Substitutions in a nanobody against a Paenibacillus BIG2 domain-containing protein

The surface this nanobody covers is built mainly of beta strands, with exposed nonpolar side chains lying among lysines, an arginine and a glutamine. It belongs to a BIG2 domain-containing protein from Paenibacillus, of which our target may be a single domain. All structures and outcomes here are computed, and none has been checked by experiment.

The target sequence is: MRNHGKKKITVGVEDTRTLRIPLKPGLSVLKCISGNAEVLECTHDRTTVSITGLRPGVTTVCVIIGANGRPAMQLVYAVRVVEQDEE

The starting nanobody is: QVQLQESGGGLVQAGGSLRLSCAGSGRTSGIGSVAWFRQAPGKEREFVSSIFLQVGYTVYRDSVKGRFTIARDNAANAVYLQMNSLKPEDTAVYYCAAAEEGGEYGYWGQGTQVTVSS

Folding the sequences together gives this model.
């Protein structure tokens, strides 16, 4: 059985991880949306999404892809934010 | 396999309102986005509005912004399009379409006619 959409990422609190988004020609990232802004935040440019951990927890980042402001598809990443050792 | 059924179309005077509904059945749990498209006679089908269901993010074509609202019906497996301040230029067959996560819009309803008279 195939299981699609399982993109899992771990990010430390106060760390940022940048993802290159797989894009068909002519498409770009239009928006990224954090599923819980208390746990993580995200920013994007045309081809990447950057995820910054804020508080330990599990949530998603939804990446909306399209052209000329018209959405064509979305990708969902499951993100776990983990506490880092203070040492 | 997902089936979509539009309802709520009809004839209305300019300045009036209509609410379209897109009801989904079948294996809808994998659907990530619902969109409305429309096609007037002799014209290409055009995007109207979309909603990304997991996050509630919405998109509108410029010509309907401020007049149309897309939203999920919390009580039903449905999405609606509230159309206010209708103009004759909004006359078209309206289609709902759905996309699975990672996919393009591949599920389509049969359409509902909206006619706006002046």
């Amino acid at each position: 059985m195939r299981n699609h959409g399982k993109k899992k990422i771990t990010v430390g609190v106060e760390d940022t991880r940048t993802l290159r988004i797989p894009l068909k020609p002519g498409l770009s990232v239009l928006k990224c949306i954090s599923g819980n802004a208390e746990v993580l935040e995200c920013t994007h440019d045309r081809t990447t999404v950057s995820i910054t951990g804020l508080r330990p927890g599990v949530t998603t980042v939804c990446v909306i892809i399209g052209a000329n402001g018209r959405p064509a598809m979305q990708l969902v990443y499951a993100v776990r934010v983990v506490e880092q050792d203070e040492e | 396999q997902v089936q979509l059924q539009e309802s709520g179309g009809g004839l209305v005077q300019a300045g009036g309102s209509l609410r379209l509904s897109c009801a989904g059945s079948g294996r809808t749990s994998g659907i990530g986005s619902v969109a409305w498209f429309r096609q007037a006679p002799g014209k290409e089908r055009e995007f109207v509005s979309s909603i990304f269901l997991q996050v509630g993010y919405t998109v509108y074509r410029d010509s309907v912004k401020g007049r149309f609202t897309i939203a999920r019906d919390n009580a039903a497996n449905a999405v609606y399009l509230q159309m206010n301040s209708l103009k004759p230029e909004d006359t078209a067959v309206y289609y709902c379409a759905a996309a699975e996560e990672g996919g393009e819009y591949g599920y389509w309803g049969q359409g509902t006619q909206v006619t706006v008279s002046s």

Residues are numbered sequentially along each chain, without an antibody scheme. In the binder's CDR2 loop, Phe52, Val55, Tyr57 and Val59 cover a patch around target Ile33, Cys62, Ile64 and Pro71. Its CDR3 loop follows the target strand carrying Gln74 and Val76. Each design is made from the best so far, the incumbent, and compared with it.

What happens when Ser50His in CDR2 is combined with Gly103Ser in CDR3? The design is predicted to bind much more weakly. Originally, Ser50 just grazes target Pro71, and Gly103 brushes target Ala72 and Met73. With both enlarged, the binder cannot be placed reliably. Crowding is plausible, but neither substitution can be singled out.

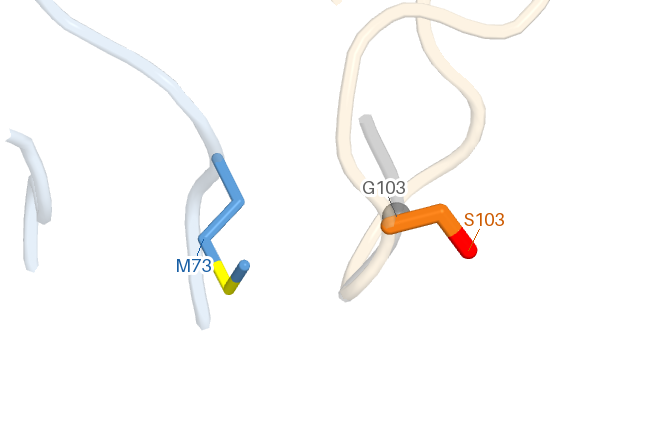
Gly103Ser is shown near target Met73, with the old side chain gray, the new one orange and target residues blue. The close-ups each come from a single predicted structure, whose polar contacts are dashed; some don't hold up in repeat predictions, and the text doesn't count them.

How does Val55Asn in CDR2 fare? Predicted binding is weaker. Valine rests against target Ile33 and Cys62, whereas the asparagine design has no dependable pose. A polar amide probably makes a poor partner for these nonpolar residues, since it would shed water with little compensation.

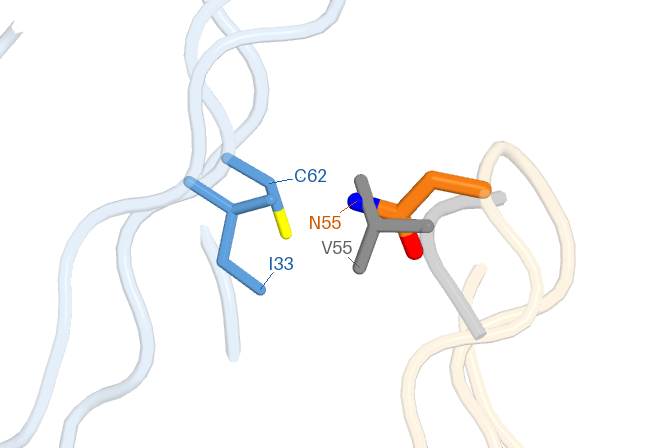
Val55Asn is shown with target Ile33 and Cys62.

What does Tyr57Gly, in the same loop, do? It is predicted to make the nanobody bind more weakly. Tyrosine spreads across target Lys31, Ile33 and Ile64, while glycine keeps only a glancing contact with Ile33. The broad ring seems to supply coverage that backbone alone cannot.

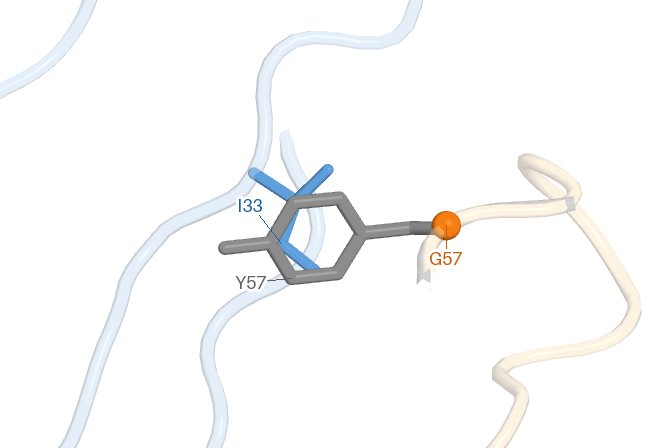
Tyr57Gly is shown near target Ile33, with the old binder laid onto the new pose.

And if CDR2 takes Val55Gln and Val59Thr together? This design is expected to bind more weakly, so the starting nanobody remains the incumbent. There, Val55 meets target Ile33 and Cys62, and Val59 meets target Pro71; the new design's placement is too uncertain to read. Both substitutions bring polar groups to nonpolar contacts, a likely cost, though their shares are unknown.

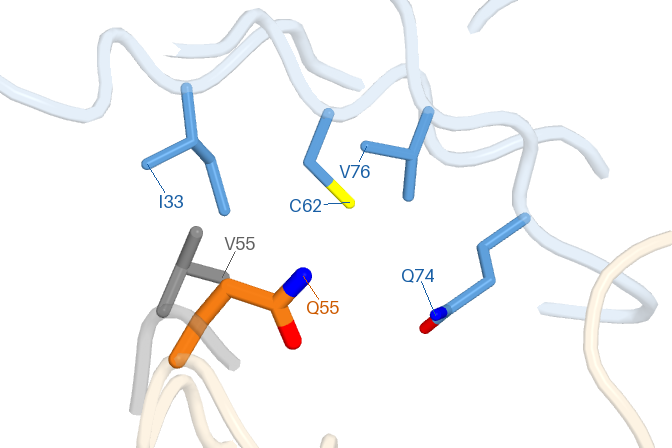
Val55Gln appears with target Ile33, Cys62, Gln74 and Val76.

What should we expect of Glu101Tyr in CDR3? It is predicted to bind more tightly and becomes the incumbent. Glutamate lies against target Val76 and hydrogen-bonds to its backbone. Tyrosine gives up that bond but rests on both Gln74 and Val76 of the target, suggesting that a ring across this strand is worth more than the carboxylate's hydrogen bond.

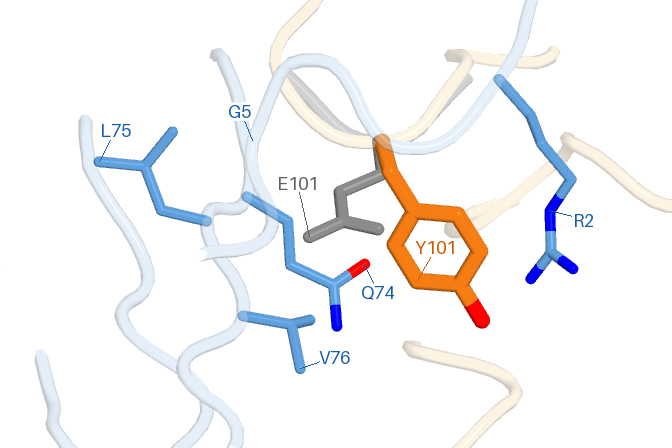
Glu101Tyr appears with target Arg2, Gly5, Gln74, Leu75 and Val76.

Where does Tyr101Met take us from there? The model has it binding more weakly, so tyrosine stays. Methionine keeps the contact with target Val76 but loses Gln74, and binder Val55 comes away from target Cys62. A flexible nonpolar chain apparently cannot stand in for the flat ring.

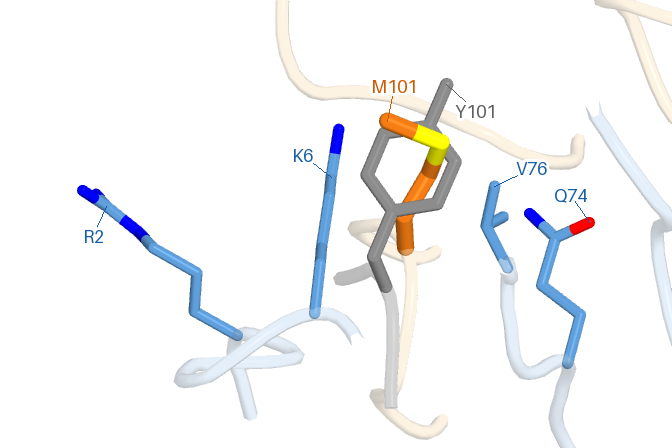
Tyr101Met is drawn with target Arg2, Lys6, Gln74 and Val76.

What about Gln54Leu, back in CDR2? Tighter binding is predicted, and Leu54 joins Tyr101 in the incumbent. Glutamine's hydrogen bond to target Thr60 gives way to leucine's contact with target Val76. Burying nonpolar surface seems to outweigh both that bond and a contact lost between binder Glu104 and target Met73.

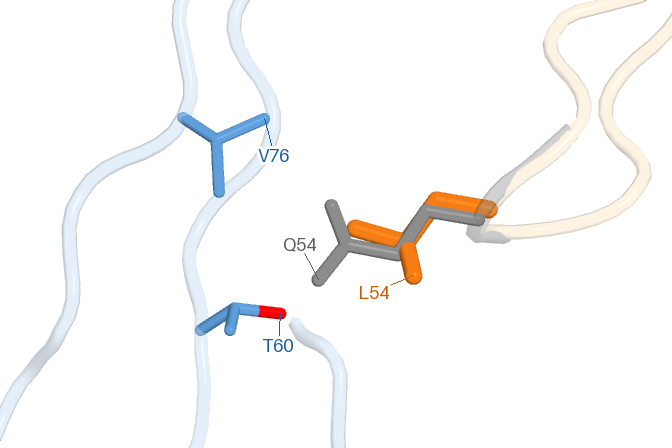
Gln54Leu is drawn with target Thr60 and Val76.

How does this incumbent respond to Tyr57Ser? It is predicted to bind much more weakly. The ring that covers target Lys31, Ile33 and Ile64 is gone, and no trustworthy pose emerges. Serine retains a hydroxyl, so together with the glycine result this points to the ring's reach and surface as what matters.

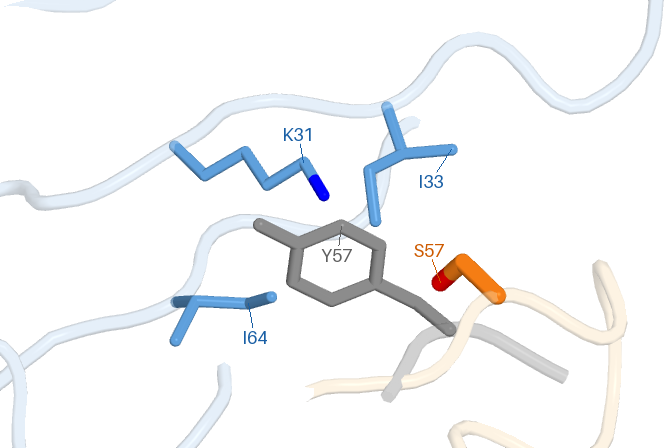
Tyr57Ser is shown with target Lys31, Ile33 and Ile64.

What comes of Gly102Asn in CDR3? The design is predicted to bind more tightly, and Asn102 is carried forward. Asparagine preserves glycine's backbone-to-backbone hydrogen bond with target Gln74, while adding contact with target Leu75 and a hydrogen bond to the backbone of target Val76. This probably fastens the loop along the strand. Elsewhere, binder Leu54 reaches target Cys62, and binder Glu104 regains target Met73.

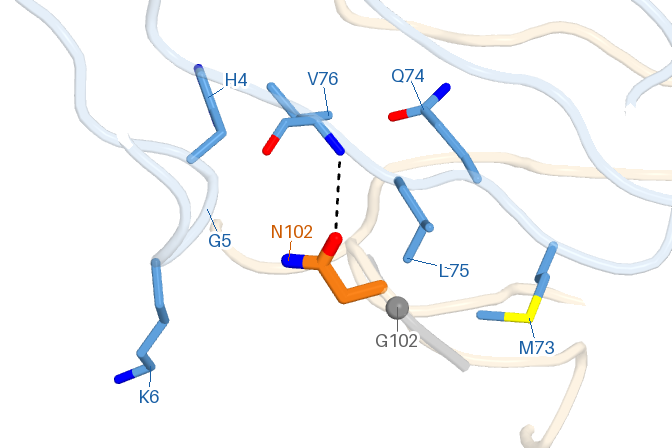
Gly102Asn is shown with target His4 through Lys6 and Met73 through Val76.

Suppose CDR3 takes both Asn102Ser and Tyr105Phe: what follows? Binding is predicted to be far weaker. Serine only skims the target, losing the hydrogen bonds to Gln74 and Val76 and the close fit against Leu75, while binder Leu54 leaves target Cys62. Phe105 still lies on target Ala72, as tyrosine does. The contacts cast suspicion on position 102, but the missing tyrosine hydroxyl may also matter.

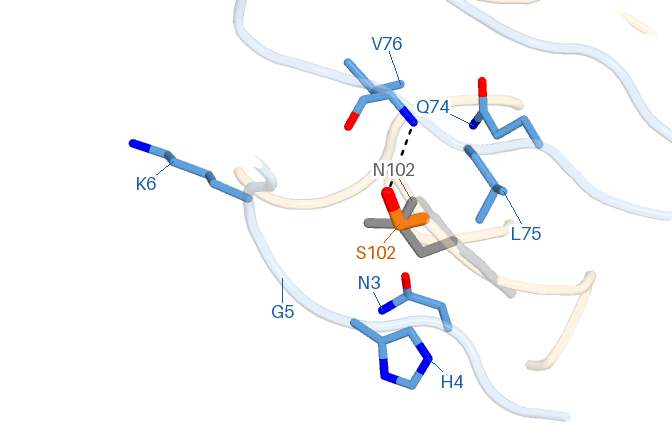
Asn102Ser appears with target Asn3 through Lys6 and Gln74 through Val76.

What is the effect of Gly103Asp in the same loop? Predicted binding is about the same, and the incumbent keeps glycine. Either residue makes only slight contact with target Ala72, Met73 and Gln74. There appears to be room for aspartate, but nothing for it to gain.

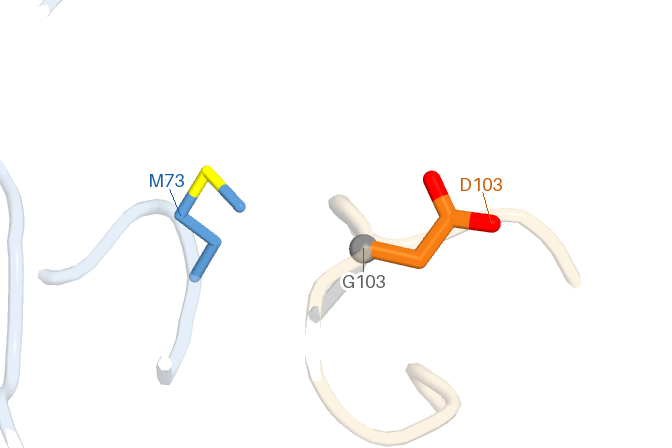
Gly103Asp appears beside target Met73.

How about Tyr105Gln, further along CDR3? This design is expected to bind much more weakly. Tyrosine sits against target Ala72, whereas glutamine finds no lasting partner on the target, and binder Leu54 loses target Cys62. Since phenylalanine keeps the Ala72 contact, an aromatic ring seems suited to covering that small side chain.

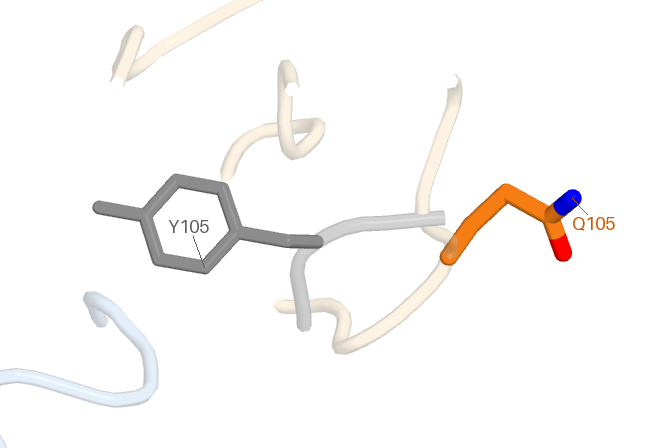
Tyr105Gln is shown with the old binder laid onto the new pose and no target residue near enough to draw.

What does Phe52Leu in CDR2 bring? It brings a large drop in predicted binding. Phenylalanine spans target Ile64, Pro71 and Gln74; leucine holds Ile64 and Gln74 but misses Pro71. Binder Leu54 also parts from target Cys62 and Val76, so the ring may help seat the surrounding loop.

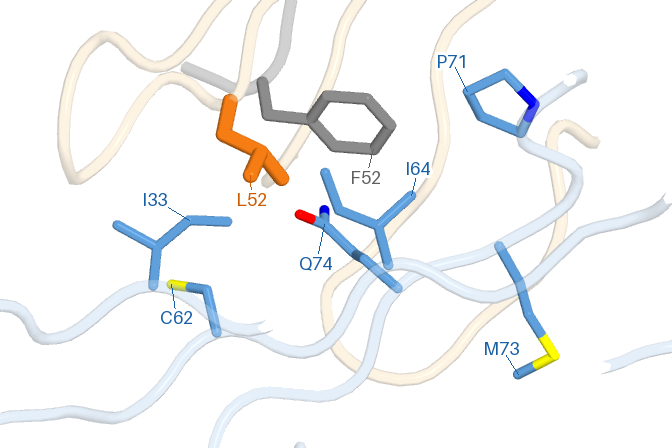
Phe52Leu is drawn with target Ile33, Cys62, Ile64, Pro71, Met73 and Gln74.

And Phe52Trp? It too is predicted to bind much more weakly. Tryptophan keeps target Gln74 and reaches Cys62, but abandons Ile64 and Pro71, while binder Leu54 and Val55 both lose their hold on target Cys62. With smaller and larger replacements faring badly, the site seems to select for phenylalanine's shape.

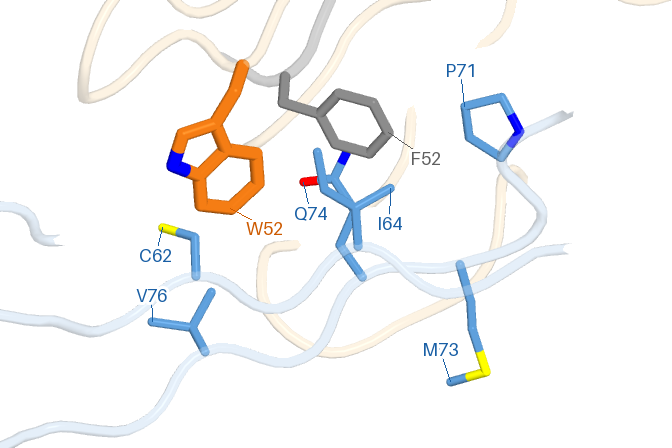
Phe52Trp is drawn with target Cys62, Ile64, Pro71, Met73, Gln74 and Val76.

How does Tyr101Trp in CDR3 compare? The prediction is for weaker binding. In the current incumbent, Tyr101 touches target His4 and Val76; tryptophan touches Lys6 and Val76. Meanwhile, binder Leu54 loses target Cys62 and Val76, and binder Val55 loses Cys62. The bulkier ring may disturb the way CDR2 settles.

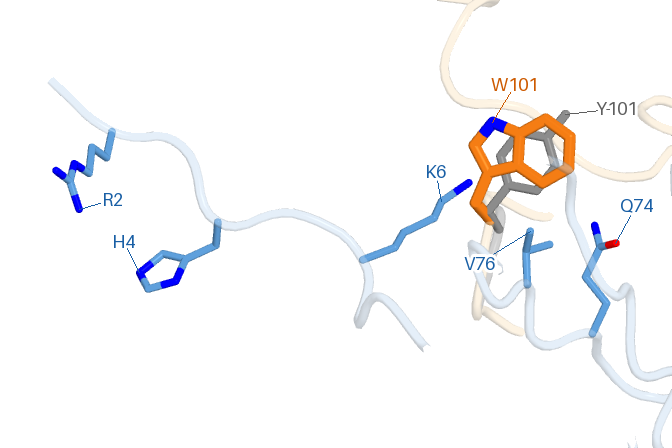
Tyr101Trp is shown with target Arg2, His4, Lys6, Gln74 and Val76.

What would you guess for Leu54Met in CDR2? Predicted binding is essentially unchanged, and leucine is retained. Both side chains lie against target Thr60, Cys62 and Val76. Given leucine's earlier advantage over glutamine, nonpolar character seems to count for more here than exact shape.

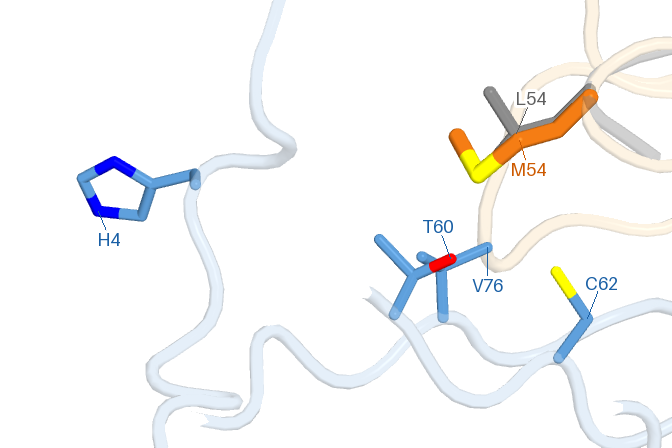
Leu54Met is shown with target His4, Thr60, Cys62 and Val76.

What happens with Gly56Asn in CDR2 plus Glu104Arg in CDR3? The design is predicted to bind more tightly and becomes the incumbent. Position 56 has no consistent target contact before or after. Arginine keeps glutamate's contact with target Met73, but replaces a salt bridge to target Lys24 with neighbouring positive charges, so local contacts do not explain the gain.

Elsewhere, the backbones of binder Ala99 and Glu100 gain hydrogen bonds to target Gln74, and binder Phe52 reaches target Cys62, while binder Leu54 loses target Cys62 and Val76. The interface may have settled into a better fit, but neither substitution can be credited alone.

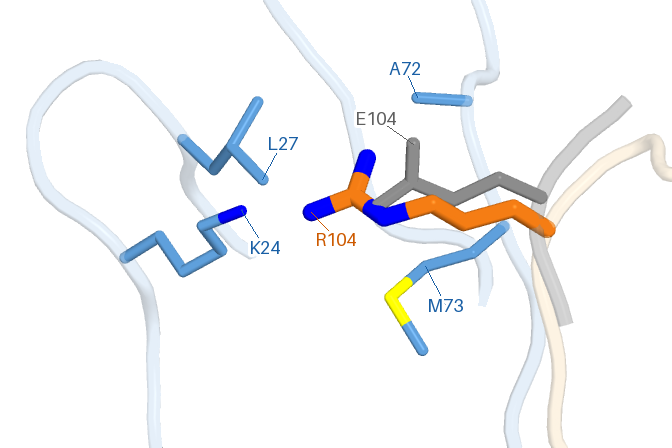
Glu104Arg appears with target Lys24, Leu27, Ala72 and Met73.

The best design overall carries Gln54Leu, Gly56Asn, Glu101Tyr, Gly102Asn and Glu104Arg. It is predicted to bind much more tightly than the starting nanobody, and its interface is modelled with confidence.

Its sequence is: QVQLQESGGGLVQAGGSLRLSCAGSGRTSGIGSVAWFRQAPGKEREFVSSIFLLVNYTVYRDSVKGRFTIARDNAANAVYLQMNSLKPEDTAVYYCAAAEYNGRYGYWGQGTQVTVSS

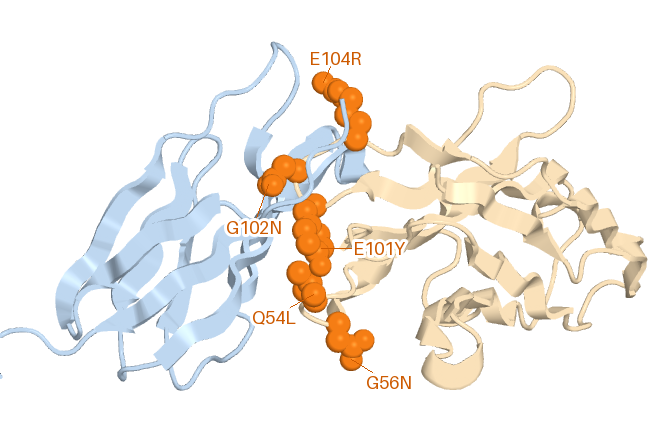
The whole final complex shows the target in pale blue and the binder in pale orange, with side chains that differ from the start as orange spheres.

What, then, does this target want from a binder? Over its patch of Ile33, Cys62, Ile64 and Pro71, the predictions favor well-fitted rings and nonpolar side chains: phenylalanine at binder position 52, valine at 55 and tyrosine at 57, with leucine or methionine nearby at 54. Binder Val59 and framework Phe47 also cover target Pro71, though neither is tested alone.

Along the target strand from Ala72 to Val76, the predictions favor tyrosines at binder positions 101 and 105, and asparagine at 102 to hydrogen-bond with the target backbone, while CDR3's own backbone bonds to target Gln74. Binder Asn56 and Arg104 are supported only as a pair. The predictions argue against polar amides at 55, small residues at 57, glutamine at 105, and exchanging the rings at 52 and 101 for either a nonaromatic chain or the larger tryptophan.